# Side-chain swaps in a nanobody against a Caulobacteraceae nuclease

The starting design was a 121-residue nanobody (VHH), and the model could not place it on the target with confidence. The target was a Caulobacteraceae nuclease, possibly just one domain of it.

Target: MVGALALMSFAGAAHAQSVCQGSAPSVGVEIHGPVLQVLDSERLCVALGATPDQWVEVRLAPEPLQKTSAYPANRGSLMAVAFAQNITCKIVGAEGGLPVATCKVDDQSVRALTRQPAAYTAGQAWR

Starting nanobody: QVQLQESGGGLVQAGGSLRLSCTYSGQTSNIFQAGWFRQAPGKERETVATILLPIGFAQYADAVKGRFTISRDNAKDTVYLEMNSLKPEDTAVYYCASKRIIGPGGFEVNWGQGTQVTVSS

Modelled complex:
């Protein structure tokens, strides 16, 4: 029976325009750096160093308290909160080949901020 | 470690055009974002346009969308601001700035000294 042709094209088409080329950090590692790219509602490119092989793509983890808002945070909300900001992320797992992280900007949860981005003014990214 | 030099400012009549250039020198290989900013007398400095250098992704302030274009030439370490359909309210000192990655978790912002743009009625 050939009904198993759910050939999921998973050749990273969603990453075609990612600037990140870095390896995933181990679970438990905390990373810190500017967000260079927001790829969609939950994926970020975070620079740990000067070159693309030090830029790490992460997927935002659901917080334990956000059972009803796992999705759909949209890309625009994540851009408003995180793009070009220094972000701190703790790697808590991996899904689909990406490290999964809980992240904060200005010591506030990114996921909480994305639910109300109009009330948040990002820190001075250009100061 | 990074120096920025603006050029191309001047006096122009309303409806006219100017092109600003910003050339960066020094440790430029780790610059990932650049931008143009402006400050009119008595006002706070405001963002005009920014560009993410590796992929050319640009963002604009609402007041300049459709009239200004930011672009880059990575081979020349230069960022441009093409300003068209200029209005008197565009009169300001225009500053170029860049963000350079300086290590894990950090970047620094470097600013140019500014170039005057004056738009007369």
């Amino acid at each position: 029976m050939v009904g198993a042709l759910a050939l999921m094209s998973f050749a990273g088409a969603a990453h075609a325009q990612s600037v990140c080329q870095g390896s995933a950090p181990s679970v438990g590692v905390e990373i810190h750096g500017p967000v260079l790219q927001v790829l969609d509602s939950e994926r970020l490119c975070v620079a740990l160093g000067a070159t693309p092989d030090q830029w790490v793509e992460v997927r935002l983890a659901p917080e334990p308290l956000q059972k009803t808002s796992a999705y759909p945070a949209n890309r625009g909300s994540l851009m408003a909160v995180a793009f070009a900001q220094n972000i701190t992320c703790k790697i808590v797992g991996a899904e689909g080949g990406l490290p999964v992280a809980t992240c904060k900007v200005d010591d506030q949860s990114v996921r909480a901020l994305t639910r109300q981005p109009a009330a948040y003014t990002a820190g001075q990214a250009w100061r | 470690q990074v120096q920025l030099q603006e050029s191309g400012g001047g006096l122009v009549q309303a409806g006219g055009s100017l092109r600003l250039s910003c050339t960066y020198s020094g440790q430029t290989s780790n610059i990932f974002q650049a931008g143009w900013f402006r400050q009119a007398p008595g006002k706070e400095r405001e963002t005009v346009a920014t560009i993410l250098l590796p992929i050319g992704f640009a963002q604009y302030a609402d007041a300049v969308k459709g009239r200004f274009t930011i672009s880059r030439d990575n081979a020349k370490d230069t960022v441009y601001l093409e300003m068209n359909s200029l209005k008197p309210e565009d009169t300001a000192v225009y500053y170029c700035a860049s963000k350079r990655i300086i290590g894990p978790g950090g970047f620094e912002v470097n600013w140019g000294q500014g170039t005057q743009v004056t738009v007369s009625s």

Structures and outcomes alike were computed, with no experimental test of binding. Each candidate was made from, and compared with, the best design so far, called the parent. Swaps refer to the nanobody, numbered sequentially rather than by an antibody scheme.

## 1. p.Pro54Ile

Pro54 in CDR2 had no reliable contacts, since the start lacked a settled pose. With isoleucine, computed binding went up, and the candidate became the parent. Ile54 lay against target Val19, Leu36 and Trp55, a hydrophobic patch that probably anchored the loop.

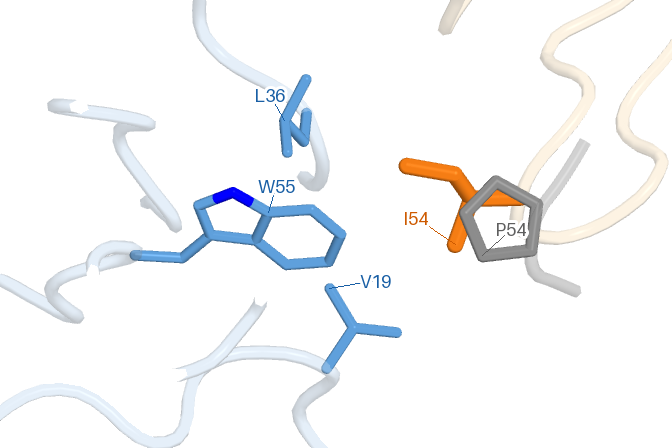
The p.Pro54Ile swap, with the old side chain gray, the new one orange, and target Val19, Leu36 and Trp55 blue. The close-ups each come from a single predicted structure, whose polar contacts are dashed; only those that persist from model to model count as bonds in the text.

## 2. p.Gln33Ala/p.Gly35Ala/p.Pro104Thr

In CDR1, Gln33 rested on target Trp126 and Gly35 grazed it. Pro104 in CDR3 brushed target His32, Gly33 and Leu48. The trio was expected to help and was kept.

Both alanines packed against Trp126, while Thr104 only skimmed Leu48. Binder Thr50 gained target Phe83, and binder Val109 loosened from Trp126. Two methyl groups may have made a snug seat for the indole, though no swap was tested alone.

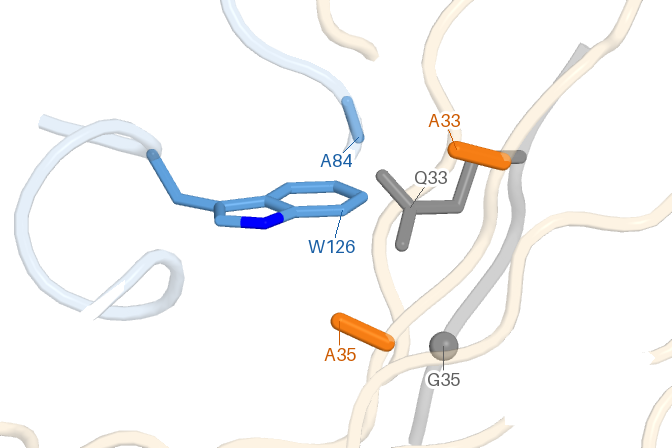
The p.Gln33Ala/p.Gly35Ala swaps with target Ala84 and Trp126.

## 3. p.Ile54Met/p.Ser98Arg

Ile54 covered target Val19, Leu36 and Trp55, and Ser98 in CDR3 lightly touched target Trp126. The calculation strongly disfavored the pair, and no dependable pose remained. Flexible methionine may have fitted the patch poorly, or arginine may have crowded the tryptophan.

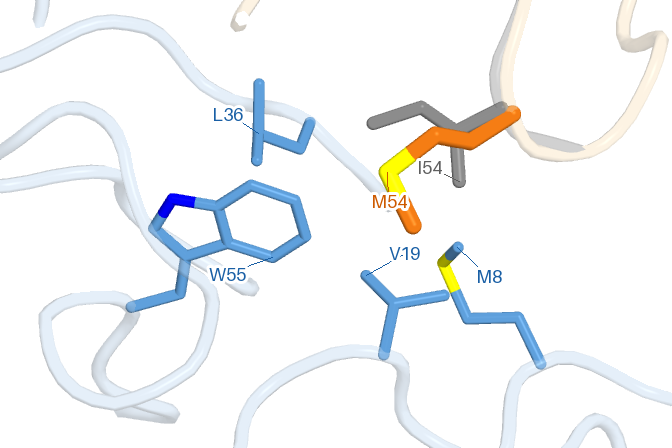
The p.Ile54Met swap laid onto the parent's pose, with target Met8, Val19, Leu36 and Trp55.

## 4. p.Lys99Arg/p.Ile101Arg/p.Gly105Lys

In CDR3, Lys99 hydrogen-bonded to the target's Ala84 backbone and leaned on its Trp126. Ile101 contacted target Leu36, Ala47, Gly49 and Trp55, and Gly105 shared a backbone hydrogen bond with target Leu48.

This candidate was predicted to bind far worse and could not be placed reliably. Putting a charge into Ile101's nonpolar surroundings was one plausible cost, but the three effects were inseparable here.

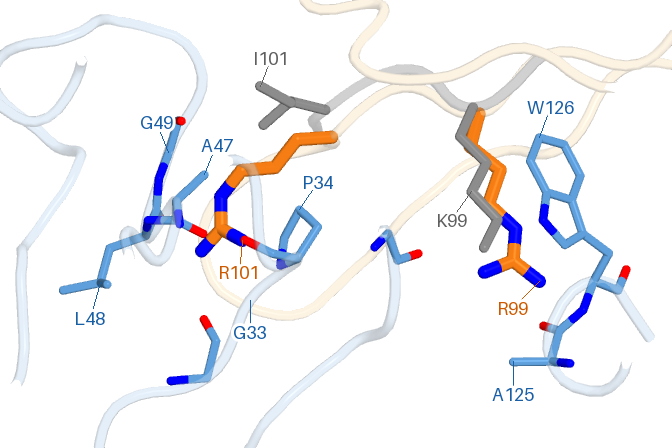
The p.Lys99Arg/p.Ile101Arg swaps laid onto the parent's pose, with target residues including Pro34, Ala47, Ala84 and Trp126.

## 5. p.Gly106Asp

Gly106 in CDR3 made glancing contact with target Gly33, Pro34 and Asn86. Aspartate was expected to hurt, so the parent stayed.

Asp106 found no lasting partner. Binder Leu52 and Ile55 gained target Leu36 and Val19, respectively, but binder Asn30, Thr50 and Ile101 each lost a contact. The loop may have needed glycine's small size or backbone freedom.

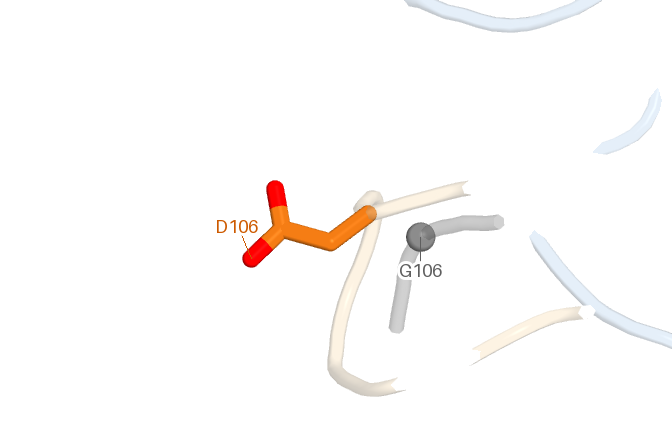
The p.Gly106Asp swap, with the parent laid onto the new pose and no target residue close enough to draw.

## 6. p.Ile54Gly/p.Gly105Asp

Ile54 sat on the target's Val19, Leu36 and Trp55 patch, and Gly105 bonded to its Leu48 backbone. Computed binding fell sharply, and the pose became uncertain. Glycine removed the apparent hydrophobic anchor, although the added negative charge could also have contributed.

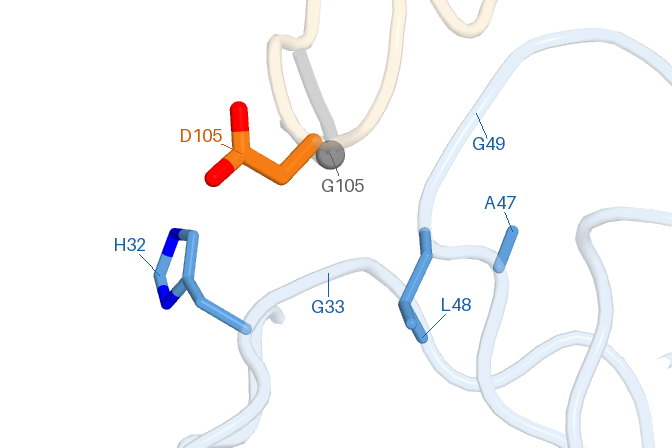
The p.Gly105Asp swap laid onto the parent's pose, with target His32, Gly33, Ala47, Leu48 and Gly49.

## 7. p.Ile101Gly/p.Val109Ile

Ile101 nestled among target Leu36, Ala47, Gly49 and Trp55, whereas Val109 in CDR3 just reached target Trp126. Together the swaps were expected to hurt badly, and the model found no convincing placement. Losing Ile101's nonpolar bulk seemed the likelier cause, though it was not isolated.

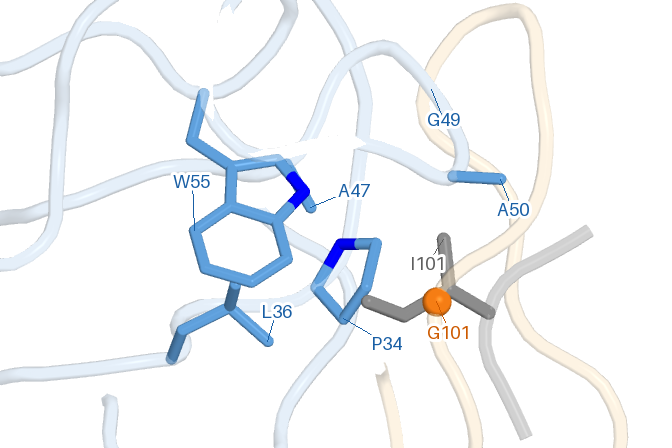
The p.Ile101Gly swap with target Pro34, Leu36, Ala47, Gly49, Ala50 and Trp55.

## 8. p.Lys99Arg

Lys99 lay along target Trp126 and donated a hydrogen bond to the target's Ala84 backbone. Arginine alone was predicted to bind far worse, leaving no trustworthy pose. With charge preserved, shape probably mattered: the broad guanidinium may not have fitted where lysine's compact amine did. This swap could have sufficed to explain candidate 4.

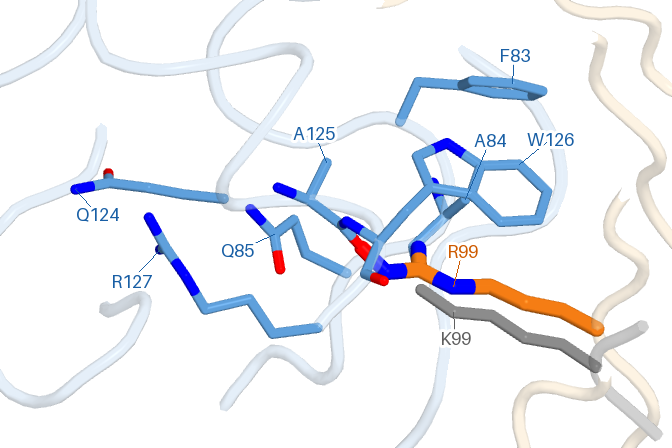
The p.Lys99Arg swap with target residues including Ala84, Gln85, Ala125 and Trp126.

## 9. p.Phe32Met/p.Leu52Val

Phe32 in CDR1 pressed against target Pro34, Leu36 and Ala84, and Leu52 in CDR2 against target Phe83 and Ala84. Computed binding dropped steeply, with no settled pose. Losing the flat aromatic ring may have weakened this central packing, but the pair left the cause open.

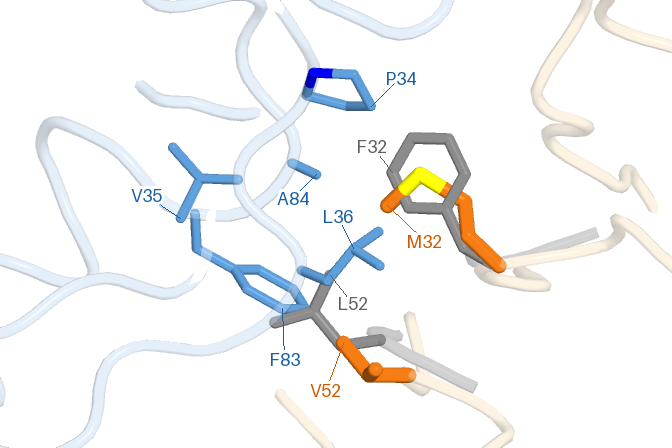
The p.Phe32Met/p.Leu52Val swaps with target Pro34, Val35, Leu36, Phe83 and Ala84.

## 10. p.Phe32Ala/p.Leu52Phe

Phe32 again started on target Pro34, Leu36 and Ala84, and Leu52 on target Phe83 and Ala84. The calculation disfavored this combination.

Ala32 made no stable contact, while Phe52 kept leucine's partners. Binder Phe107 reached target Leu36 and Ala84, perhaps partly filling the vacancy, and binder Ile55 reached target Phe83. Binder Thr50 and Ile101 lost contacts. A ring at 52 apparently did not replace the one at 32.

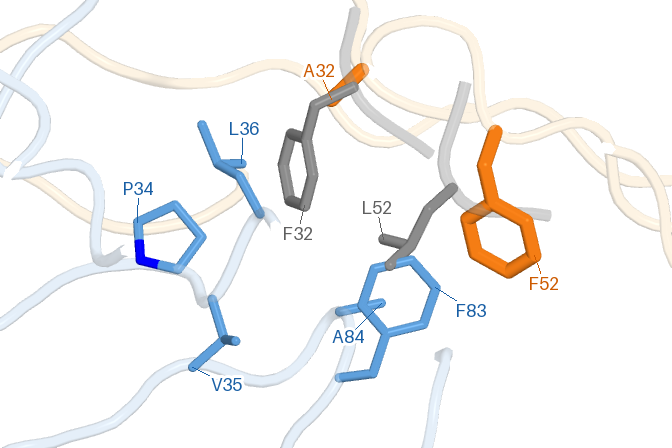
The p.Phe32Ala/p.Leu52Phe swaps with target Pro34, Val35, Leu36, Phe83 and Ala84.

## 11. p.Gly103Ser/p.Phe107Tyr

In CDR3, Gly103 skimmed target Leu48 and Gly49, and Phe107 lay on target Pro34, Gln85 and Asn86. Computed binding was essentially unchanged, and the parent was retained.

Both residues kept their contacts, and Tyr107 added a hydrogen bond to the target's Arg127 backbone. That bond may have merely repaid the cost of stripping water from the hydroxyl.

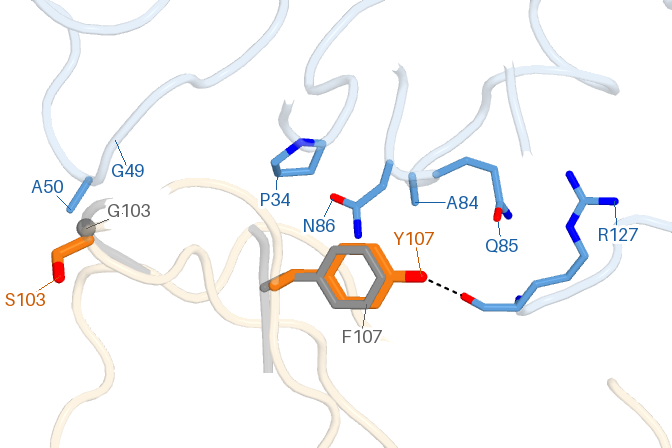
The p.Gly103Ser/p.Phe107Tyr swaps with target residues including Pro34, Gly49, Gln85, Asn86 and Arg127.

## 12. p.Leu52Val/p.Gly105Lys

Leu52 touched target Phe83 and Ala84, and Gly105 held its backbone bond to target Leu48. The calculation favored the pair, which became the parent.

The pose shifted. Val52 added target Leu36, and Lys105 lay on target His32. Binder Ile54 gained target Ala50, and binder Ile55 and Phe57 gained target Val19. Binder Asn30 and Phe32 each lost a contact, and Lys99 lost its bond to target Ala84.

Shorter valine may have let CDR2 settle closer. Both swaps had appeared in disfavored candidates (4 and 9), so their effects apparently depended on the accompanying changes.

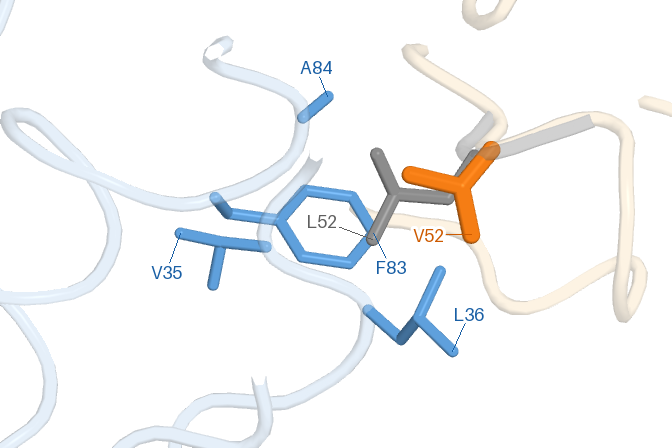
The p.Leu52Val swap, with the parent laid onto the new pose, beside target Val35, Leu36, Phe83 and Ala84.

## 13. p.Phe57Tyr/p.Gly106Tyr

Phe57 in CDR2 contacted target Val19, Gln37 and Phe83, and Gly106's backbone now hydrogen-bonded to target Asn86. With two tyrosines, computed binding went down.

Tyr57 kept the same partners, but Tyr106 held none, and binder Ile55 left target Val19. Together with candidate 5, this suggested that position 106 tolerated side chains poorly.

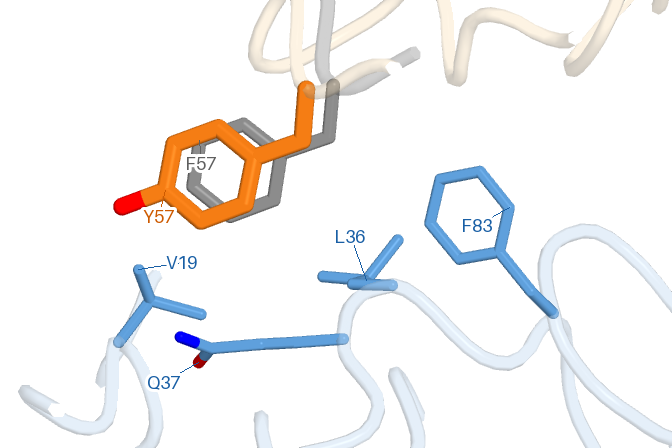
The p.Phe57Tyr swap with target Val19, Leu36, Gln37 and Phe83.

## 14. p.Phe32Tyr/p.Ile55Tyr/p.Thr104Ser

Phe32 rested on target Pro34, Gln85 and Asn86, and Ile55 in CDR2 on target Val19, Leu36 and Trp55. Thr104 touched target His32 and bonded through its backbone to target Asn86. The candidate was predicted to bind much worse.

Tyr32 lost Pro34, Tyr55 kept only Trp55, and Ser104 disengaged. Binder Ile54 also left target Ala50. The larger, more polar rings and the missing threonine methyl may each have loosened the fit.

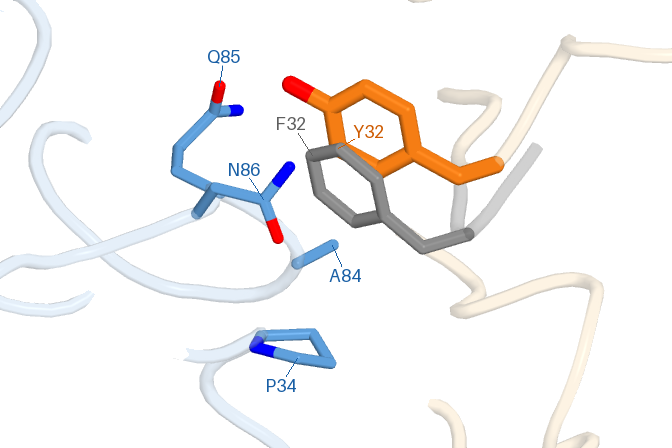
The p.Phe32Tyr swap with target Pro34, Ala84, Gln85 and Asn86.

## 15. p.Ala34Val/p.Phe107Ser

Ala34 in CDR1 grazed target Trp126, and Phe107 now leaned on target Asp106. These swaps were expected to help and were carried forward.

Val34 still only brushed Trp126, Ser107 lightly touched target Asn86, and binder Val109 gained target Arg127. Removing a ring from beside a carboxylate may have eased the fit, but the contacts explained little of the gain.

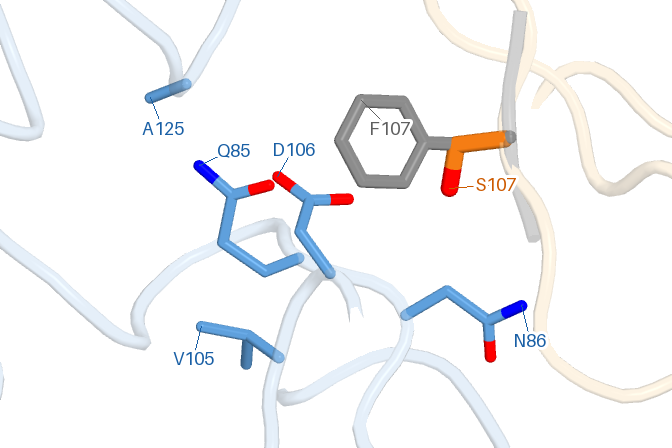
The p.Phe107Ser swap with target Gln85, Asn86, Val105, Asp106 and Ala125.

## The final design

Candidate 15 was best overall, with a confidently modelled interface and far better predicted binding than the start. It carried p.Gln33Ala/p.Ala34Val/p.Gly35Ala/p.Leu52Val/p.Pro54Ile/p.Pro104Thr/p.Gly105Lys/p.Phe107Ser.

Final nanobody: QVQLQESGGGLVQAGGSLRLSCTYSGQTSNIFAVAWFRQAPGKERETVATIVLIIGFAQYADAVKGRFTISRDNAKDTVYLEMNSLKPEDTAVYYCASKRIIGTKGSEVNWGQGTQVTVSS

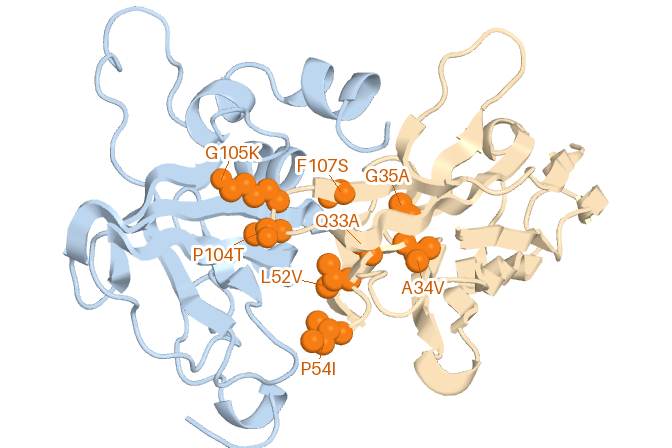
The final complex, with the target pale blue, the nanobody pale orange and side chains that differ from the start as orange spheres.

## What this target wants

The predictions favored hydrophobic CDR2 residues over target Val19, Leu36, Trp55 and Phe83: branched Val52, Ile54 and Ile55, plus aromatic Phe57. Beside them, binder Phe32 and Ile101 covered target Pro34. Target Trp126 was enclosed by the binder's small Ala33, Ala35 and Ala97, together with Phe37, Lys99, Val109 and Trp111.

The favored polar contacts came from CDR3. Lys99 hydrogen-bonded to target Gln85 and the Ala125 backbone, the backbones of Thr104 and Gly106 bonded to target Asn86, and Lys105 formed a salt bridge with target Glu30.

In the binder, the calculation disfavored arginine at 99 and aspartate at 106, each tested alone. Every candidate that replaced Phe32, Ile54, Ile55 or Ile101 was also predicted to bind worse, though always alongside other swaps.